The target is an AlpA family transcriptional regulator from Pseudomonadota: MHQFDKLPDSAFVRQAQLLGSVLPFSGTTLWRMVKEAKFPSPVKLGAGVTAWRVGTVRAWLREREASAQKVVVGVDS

The starting binder is a nanobody (VHH): QVQLVESGGGMVQPGGSLRLSCAASGFTFSYINMHWVRRAPGKGPEWVSTIDNSGEETSYADSVEGRFTISRDNAKNTLYLQMNSLKPEDTALYYCAKEDYDGEKSTTGYWGQGTQVTVSS

Co-folded model of the target and the binder:
């Protein structure tokens, strides 16, 4: 069970807690997706802290999971 | 394409109220933090208020706190600014702004056309 799975929806997580275990992409990709409105923007909590609400990330993951059920992955290389 | 259309401005006496709206399209509104910015005659832009993508975190400039309330309806892709106890100093062109990013740094990179608010006796 991942630590993320134990958190309440009201909790906040920072970039390091998302990449590699929750999200399958690099920090560069994360911020490109944020810029392009393909991943939710973070909340600024003050004192330079930028974080995502866990419930928002979970909603995004559920939406991606639903989309994946409809898409047949093409030929692998 | 990103489109932001402000409405609800007008003329009002000191102490009056107005509610501004901003209709958004061309992006996933519910992912994006939004801002109100105003530009008074002969002055540069002044940040007014910010709301996060969920609507749960809000902030205000000192000059408007306690009088203005930012809100959003993500089902209708609409941002609001309720303005109460209006003062002549609130006279300005009010813009809604979509938050943008340069790397990890946020900016107010895209603005609508603005809606005029005039507070005078």
């Amino acid at each position: 069970m991942h630590q993320f799975d134990k958190l309440p929806d009201s909790a906040f997580v920072r970039q390091a807690q998302l990449l590699g275990s929750v999200l399958p992409f690099s920090g560069t990709t994360l911020w490109r997706m944020v810029k392009e409105a393909k991943f939710p923007s973070p909340v600024k909590l003050g004192a330079g802290v930028t974080a995502w609400r866990v419930g928002t990330v979970r909603a995004w993951l559920r939406e991606r999971e639903a989309s994946a059920q409809k898409v047949v992955v093409g030929v692998d290389s | 394409q990103v489109q932001l259309v402000e409405s609800g401005g007008g003329m009002v006496q000191p102490g009056g109220s107005l509610r501004l709206s901003c209709a958004a399209s061309g992006f996933t509104f519910s992912y994006i933090n939004m801002h109100w910015v105003r530009r008074a005659p002969g002055k540069g832009p002044e940040w007014v208020s910010t709301i996060d993508n969920s609507g749960e975190e809000t902030s205000y400039a000192d000059s408007v706190e306690g009088r203005f309330t930012i809100s959003r309806d993500n089902a209708k892709n609409t941002l609001y600014l309720q303005m109460n106890s209006l003062k002549p100093e609130d006279t300005a062109l009010y813009y809604c702004a979509k938050e943008d990013y340069d790397g990890e740094k946020s900016t107010t990179g895209y603005w609508g056309q603005g809606t005029q608010v005039t507070v005078s006796s």

The site centres on a target loop running from Ala37 to Pro42 and the strand that continues through Val43, Lys44 and Leu45. Around them lie the helical residues Gln15, Trp31, Val34, Lys35, Thr56, Trp60 and Glu63, the strand residues Thr50 and Arg53, and Phe12 in another loop. The binder's CDR1 lies along the central loop, CDR2 faces target Val43 and Arg53, and CDR3 reaches target Trp31, Lys35 and Lys44.

Numbering is sequential along each chain and follows no antibody scheme. Each step edits the template, meaning the best design so far. The structures and binding effects may be plausible, but all are computed and none is measured.

The first step is Y101K, in CDR3, and its predicted effect is strongly negative. Binder Tyr101 rests against target Trp31, Val34, Lys35, Ser41 and Pro42, with a backbone hydrogen bond to Lys35. With lysine there, the binder cannot be placed reliably. A flexible, charged chain is probably a poor substitute for a ring on this partly nonpolar patch, particularly beside a target lysine. The starting design remains the template.

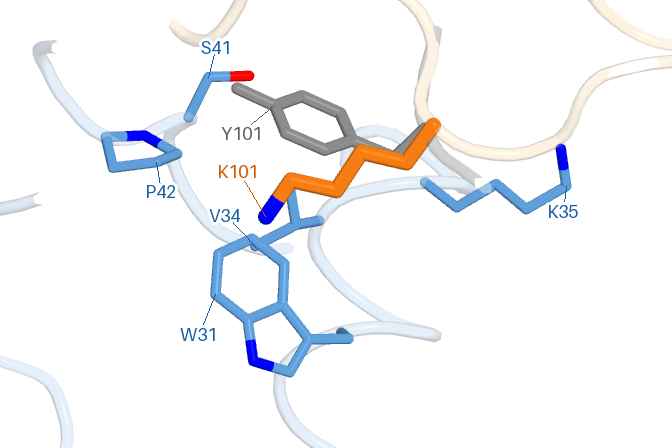
Y101K is laid onto the earlier design's pose, with the old side chain in gray, the new one in orange, and target Trp31, Val34, Lys35, Ser41 and Pro42 in blue. Throughout, dashed lines are the polar contacts of just the one model drawn; the description keeps to bonds found in a majority of the models.

With E104L, also in CDR3, the design is expected to be a much weaker binder. Binder Glu104 lies against target Trp31, which might seem a good partner for leucine, yet the variant has no dependable bound arrangement. The contacts do not explain so large a drop, and this step cannot separate losing glutamate from adding leucine. The edit is dropped.

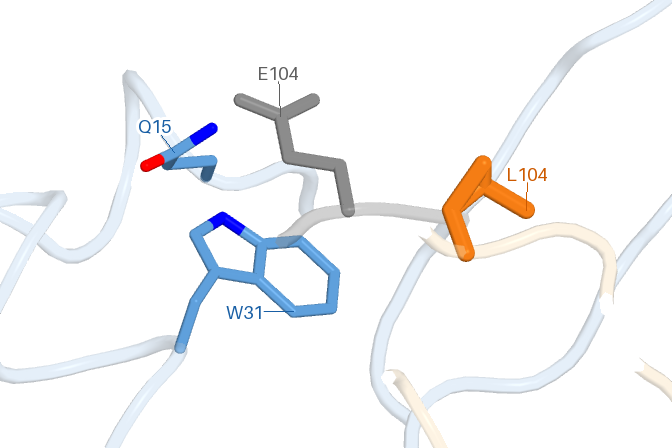
E104L is overlaid on the earlier pose beside target Gln15 and Trp31.

In CDR2, E57K is predicted to leave binding about the same. Binder Glu57 touches target Val43 and forms a salt bridge with target Arg53, whereas lysine keeps only the Val43 contact. Since even a charge reversal is tolerated, the bridge appears to add little, as often happens where water competes for both charges. The template keeps Glu57.

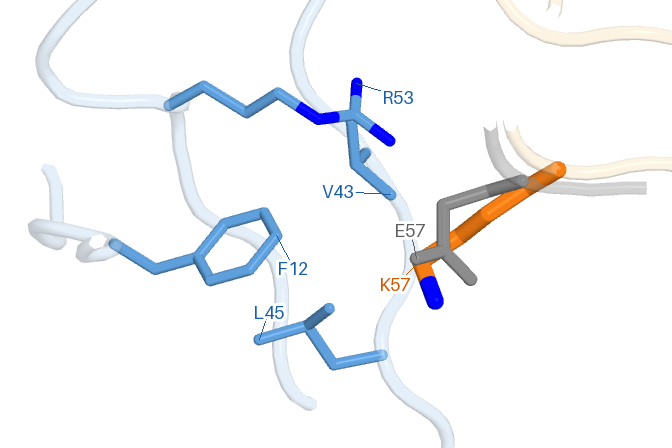
E57K is shown with target Phe12, Val43, Leu45 and Arg53.

The next step puts Y31D into CDR1, and the result is far inferior by the score. Binder Tyr31 nestles among target Ala37, Lys38, Phe39, Pro40 and Trp60, while its backbone hydrogen-bonds to target Ser41. The aspartate variant yields no trustworthy complex. A short, charged side chain presumably cannot cover the surface that the ring covers, and is costly to bury there. Tyr31 stays.

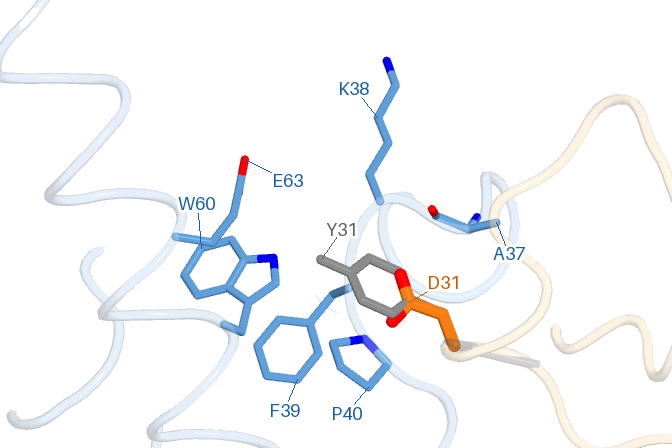
Y31D is laid onto the earlier pose among target Ala37, Lys38, Phe39, Pro40, Trp60 and Glu63.

Back in CDR3, Y101Q is predicted to weaken binding greatly. The tyrosine's contacts around target Trp31, Val34 and Pro42 again give way to an uncertain placement, and the edit is discarded. Glutamine is neutral, so positive charge alone is unlikely to account for the lysine result. The simpler inference is that both variants miss the broad aromatic face.

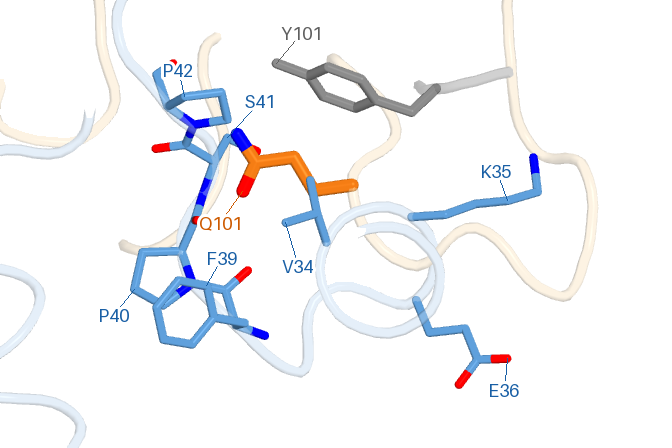
Y101Q is superimposed on the earlier pose near target Val34, Lys35, Ser41 and Pro42.

For I32R, in CDR1, the predicted effect is negative. Binder Ile32 makes a nonpolar contact with target Ala37, and with arginine the model settles on no clear binding mode. The long cationic chain may fit badly against so small a residue, in a stretch that already carries target Lys35 and Lys38. Isoleucine is retained.

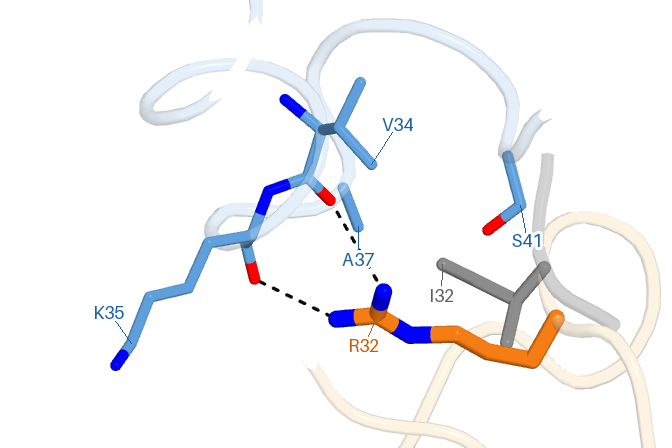
I32R appears with target Val34, Lys35, Ala37 and Ser41.

The CDR3 edit E99N gives a design that is inferior by the score. Binder Glu99 only grazes target Ser41, yet the asparagine variant cannot be positioned with any certainty. So slight a contact does not explain the result, although Glu99 might help to shape its own loop. The template is unchanged.

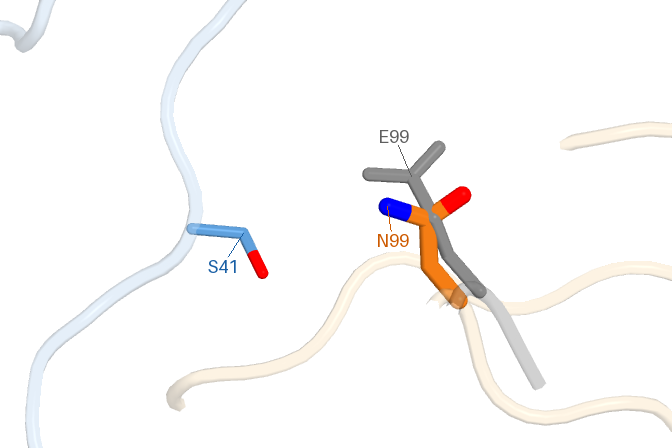
E99N is drawn next to target Ser41.

Y101W, in CDR3, is predicted to strengthen binding. Tryptophan keeps the tyrosine's contacts with target Trp31, Val34 and Pro42 and reaches Lys44 and Thr50, while giving up Ser41 and Lys35, including the backbone hydrogen bond. Nearby, the salt bridge to target Lys35 passes from binder Asp100 to Asp102, and binder Glu104 gains a hydrogen bond to target Gln15.

Taken with lysine and glutamine, this suggests that the patch favors a large aromatic group, with the indole spanning from helix to strand. The rearranged polar contacts may also contribute. Y101W enters the template.

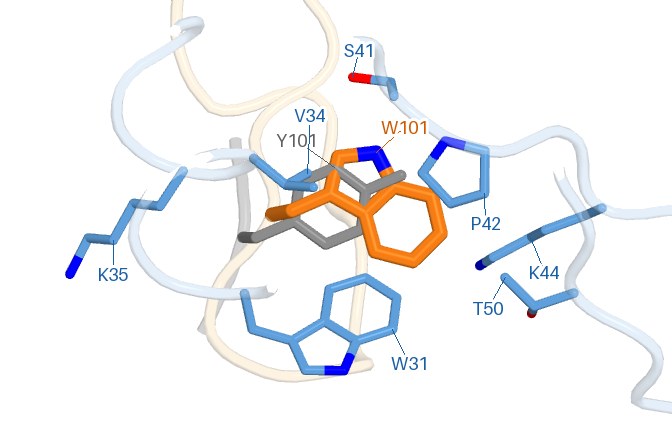
Y101W is shown among target Trp31, Val34, Lys35, Ser41, Pro42, Lys44 and Thr50.

On this template, S106L in CDR3 has a strongly negative predicted effect. Binder Ser106 hydrogen-bonds to target Lys44, and the leucine variant has no reliable docked structure. Leucine's side chain cannot accept that bond and needs much more room, so lost polarity, crowding or both could be responsible. Serine is kept.

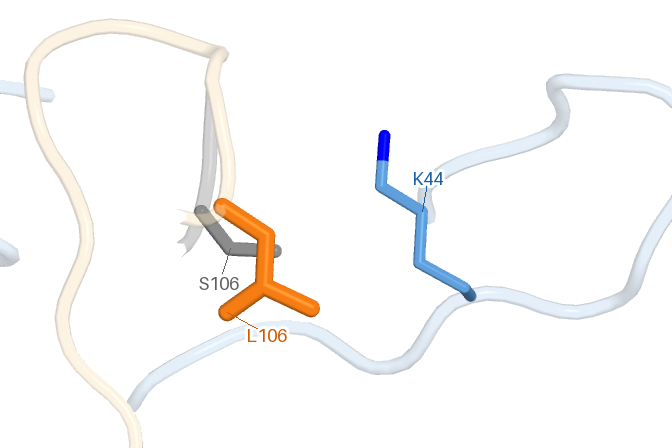
S106L is shown beside target Lys44.

With D52L in CDR2, the nanobody is expected to be a weaker binder. Both aspartate and leucine sit against target Val43, so the visible difference lies elsewhere: binder Glu56 loses its packing and its salt bridge with target Arg53. Asp52 may help hold CDR2 in a shape that presents Glu56 to the arginine. An edit can thus suit its nearest partner and still disturb a neighbour, and this one is not carried forward.

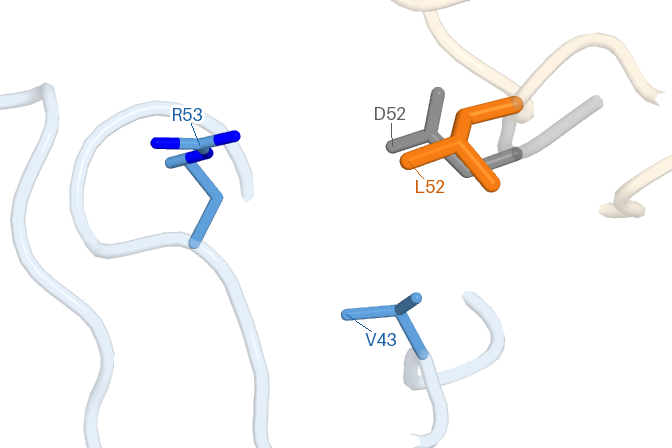
D52L appears with target Val43 and Arg53.

S30R, in CDR1, is superior by the score. Binder Ser30 has no lasting contact with the target, whereas arginine reaches target Glu63 and forms a salt bridge. The gain probably comes from adding a matched charge at the edge of the site without giving up an existing contact. The template now carries S30R+Y101W.

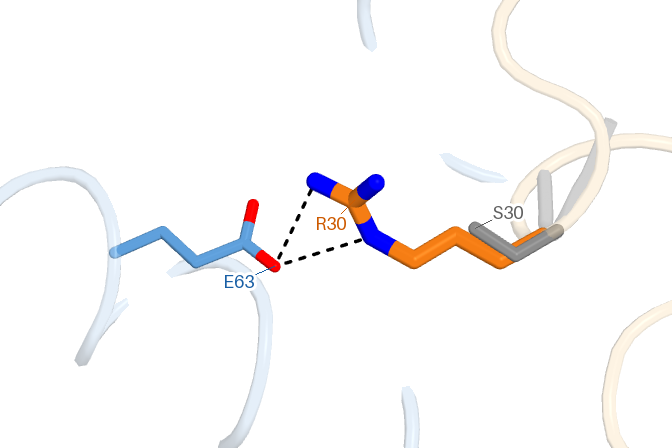
S30R is drawn with target Glu63.

The next step is E57L, in CDR2, and the predicted effect is positive. In the current template, binder Glu57 leans on target Phe12 and no longer bridges to target Arg53. Leucine settles against target Val43 instead. Since glutamate and lysine fare alike in the earlier comparison, nonpolar packing seems to matter more here than either charge. The template becomes S30R+E57L+Y101W.

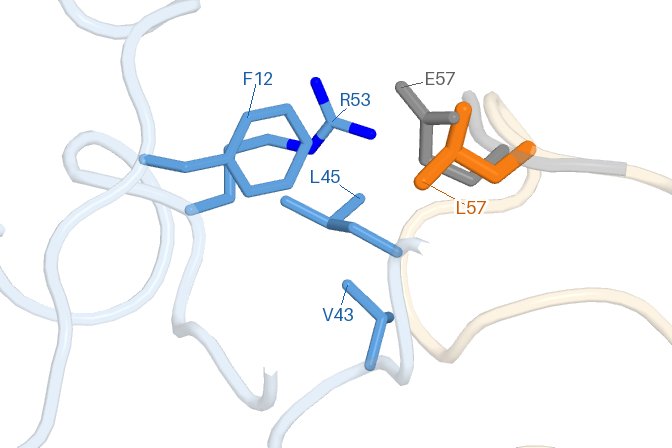
E57L is shown with target Phe12, Val43, Leu45 and Arg53.

Also in CDR2, N53E is predicted to weaken binding. Binder Asn53 hydrogen-bonds to the backbone of target Ser41, and glutamate exchanges this for a hydrogen bond and packing with target Thr56. The new contacts apparently do not repay the lost hold on the central loop, where a short, neutral amide can act as either donor or acceptor. Asn53 stays.

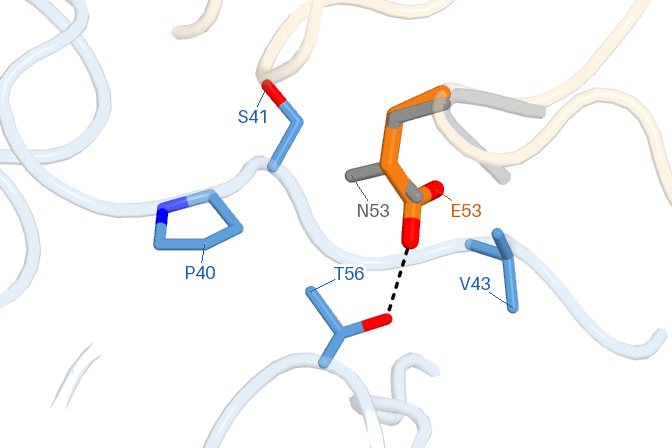
N53E appears among target Pro40, Ser41, Val43 and Thr56.

The design with Y31V in CDR1 is expected to be a far weaker binder. Valine preserves the backbone hydrogen bonds to target Ser41 and still touches Ala37 and Pro40. It loses target Lys38, Phe39 and Trp60, along with the hydrogen bond that the template's tyrosine makes to Glu63. Hydrogen bonds from binder Thr28 to the target Ala37 backbone and from binder Glu104 to target Gln15 also disappear. Being hydrophobic seems insufficient without the reach of a ring, and the edit is rejected.

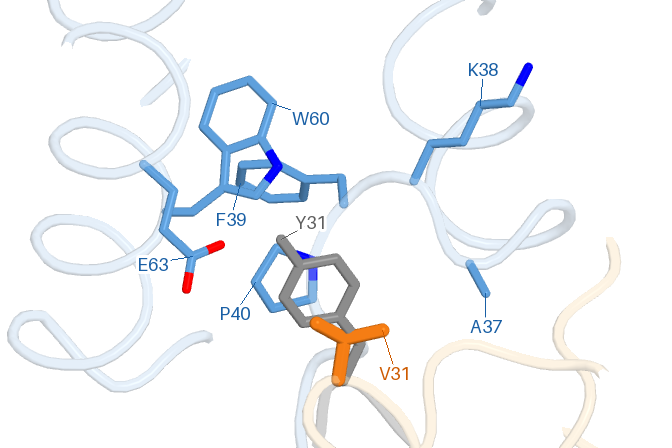
Y31V is shown with target Ala37, Lys38, Phe39, Pro40, Trp60 and Glu63.

At the same position, the predicted effect of Y31F is about neutral. Phenylalanine reproduces the tyrosine's packing from target Ala37 to Pro40 and against Trp60, and the backbone bonds to Ser41 persist. Only the hydrogen bond to target Glu63 goes. Alongside aspartate and valine, this points to the ring as the important part and the hydroxyl as dispensable. The template keeps tyrosine.

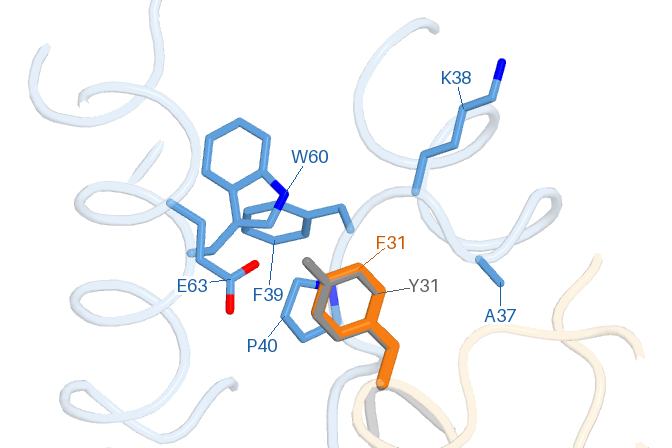
Y31F is shown with target Ala37, Lys38, Phe39, Pro40, Trp60 and Glu63.

E104G, in CDR3, comes out roughly level by the score. Binder Glu104 hydrogen-bonds to target Gln15 and lies against target Trp31, while glycine merely brushes Trp31. The glutamate's contacts therefore appear to be worth little. The earlier E104L result may reflect a problem with leucine itself, though that step uses a different template. Glu104 is retained.

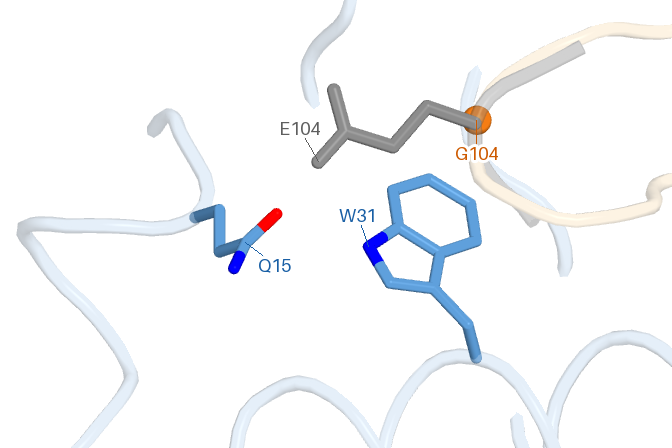
E104G is drawn beside target Gln15 and Trp31.

The best design overall is S30R+E57L+Y101W: QVQLVESGGGMVQPGGSLRLSCAASGFTFRYINMHWVRRAPGKGPEWVSTIDNSGELTSYADSVEGRFTISRDNAKNTLYLQMNSLKPEDTALYYCAKEDWDGEKSTTGYWGQGTQVTVSS

It is expected to be a much stronger binder than the starting nanobody, and its interface is modelled with confidence.

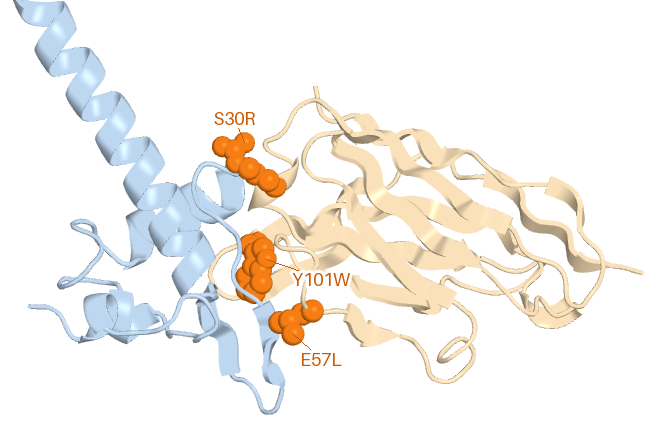
The whole final complex is shown with the target in pale blue, the binder in pale orange and the side chains that differ from the start as orange spheres.

Against this target, the predictions favor a binder built on two aromatic anchors. Binder position 31 needs a ring, tyrosine or phenylalanine, against the target's Ala37 to Pro40 stretch and Trp60. Position 101 does best with tryptophan, covering target Trp31, Val34, Pro42, Lys44 and Thr50. Around the anchors, the predictions prefer short polar binder residues: Asn53 at the backbone of target Ser41, Ser106 at target Lys44, and Asp52, which joins Glu56 in pairing with target Arg53 in the final model. They also reward arginine at binder position 30, opposite target Glu63, and leucine at 57, against target Val43.

The same predictions advise against nonaromatic residues at either anchor, leucine at binder positions 52, 104 or 106, and glutamate at 53. Binder Ile32 and Glu99 are best kept on present evidence, although each has been compared with only one alternative. The Tyr31 hydroxyl and the Glu104 side chain of the binder appear optional, so the features to protect first are the two rings and the short polar residues around them.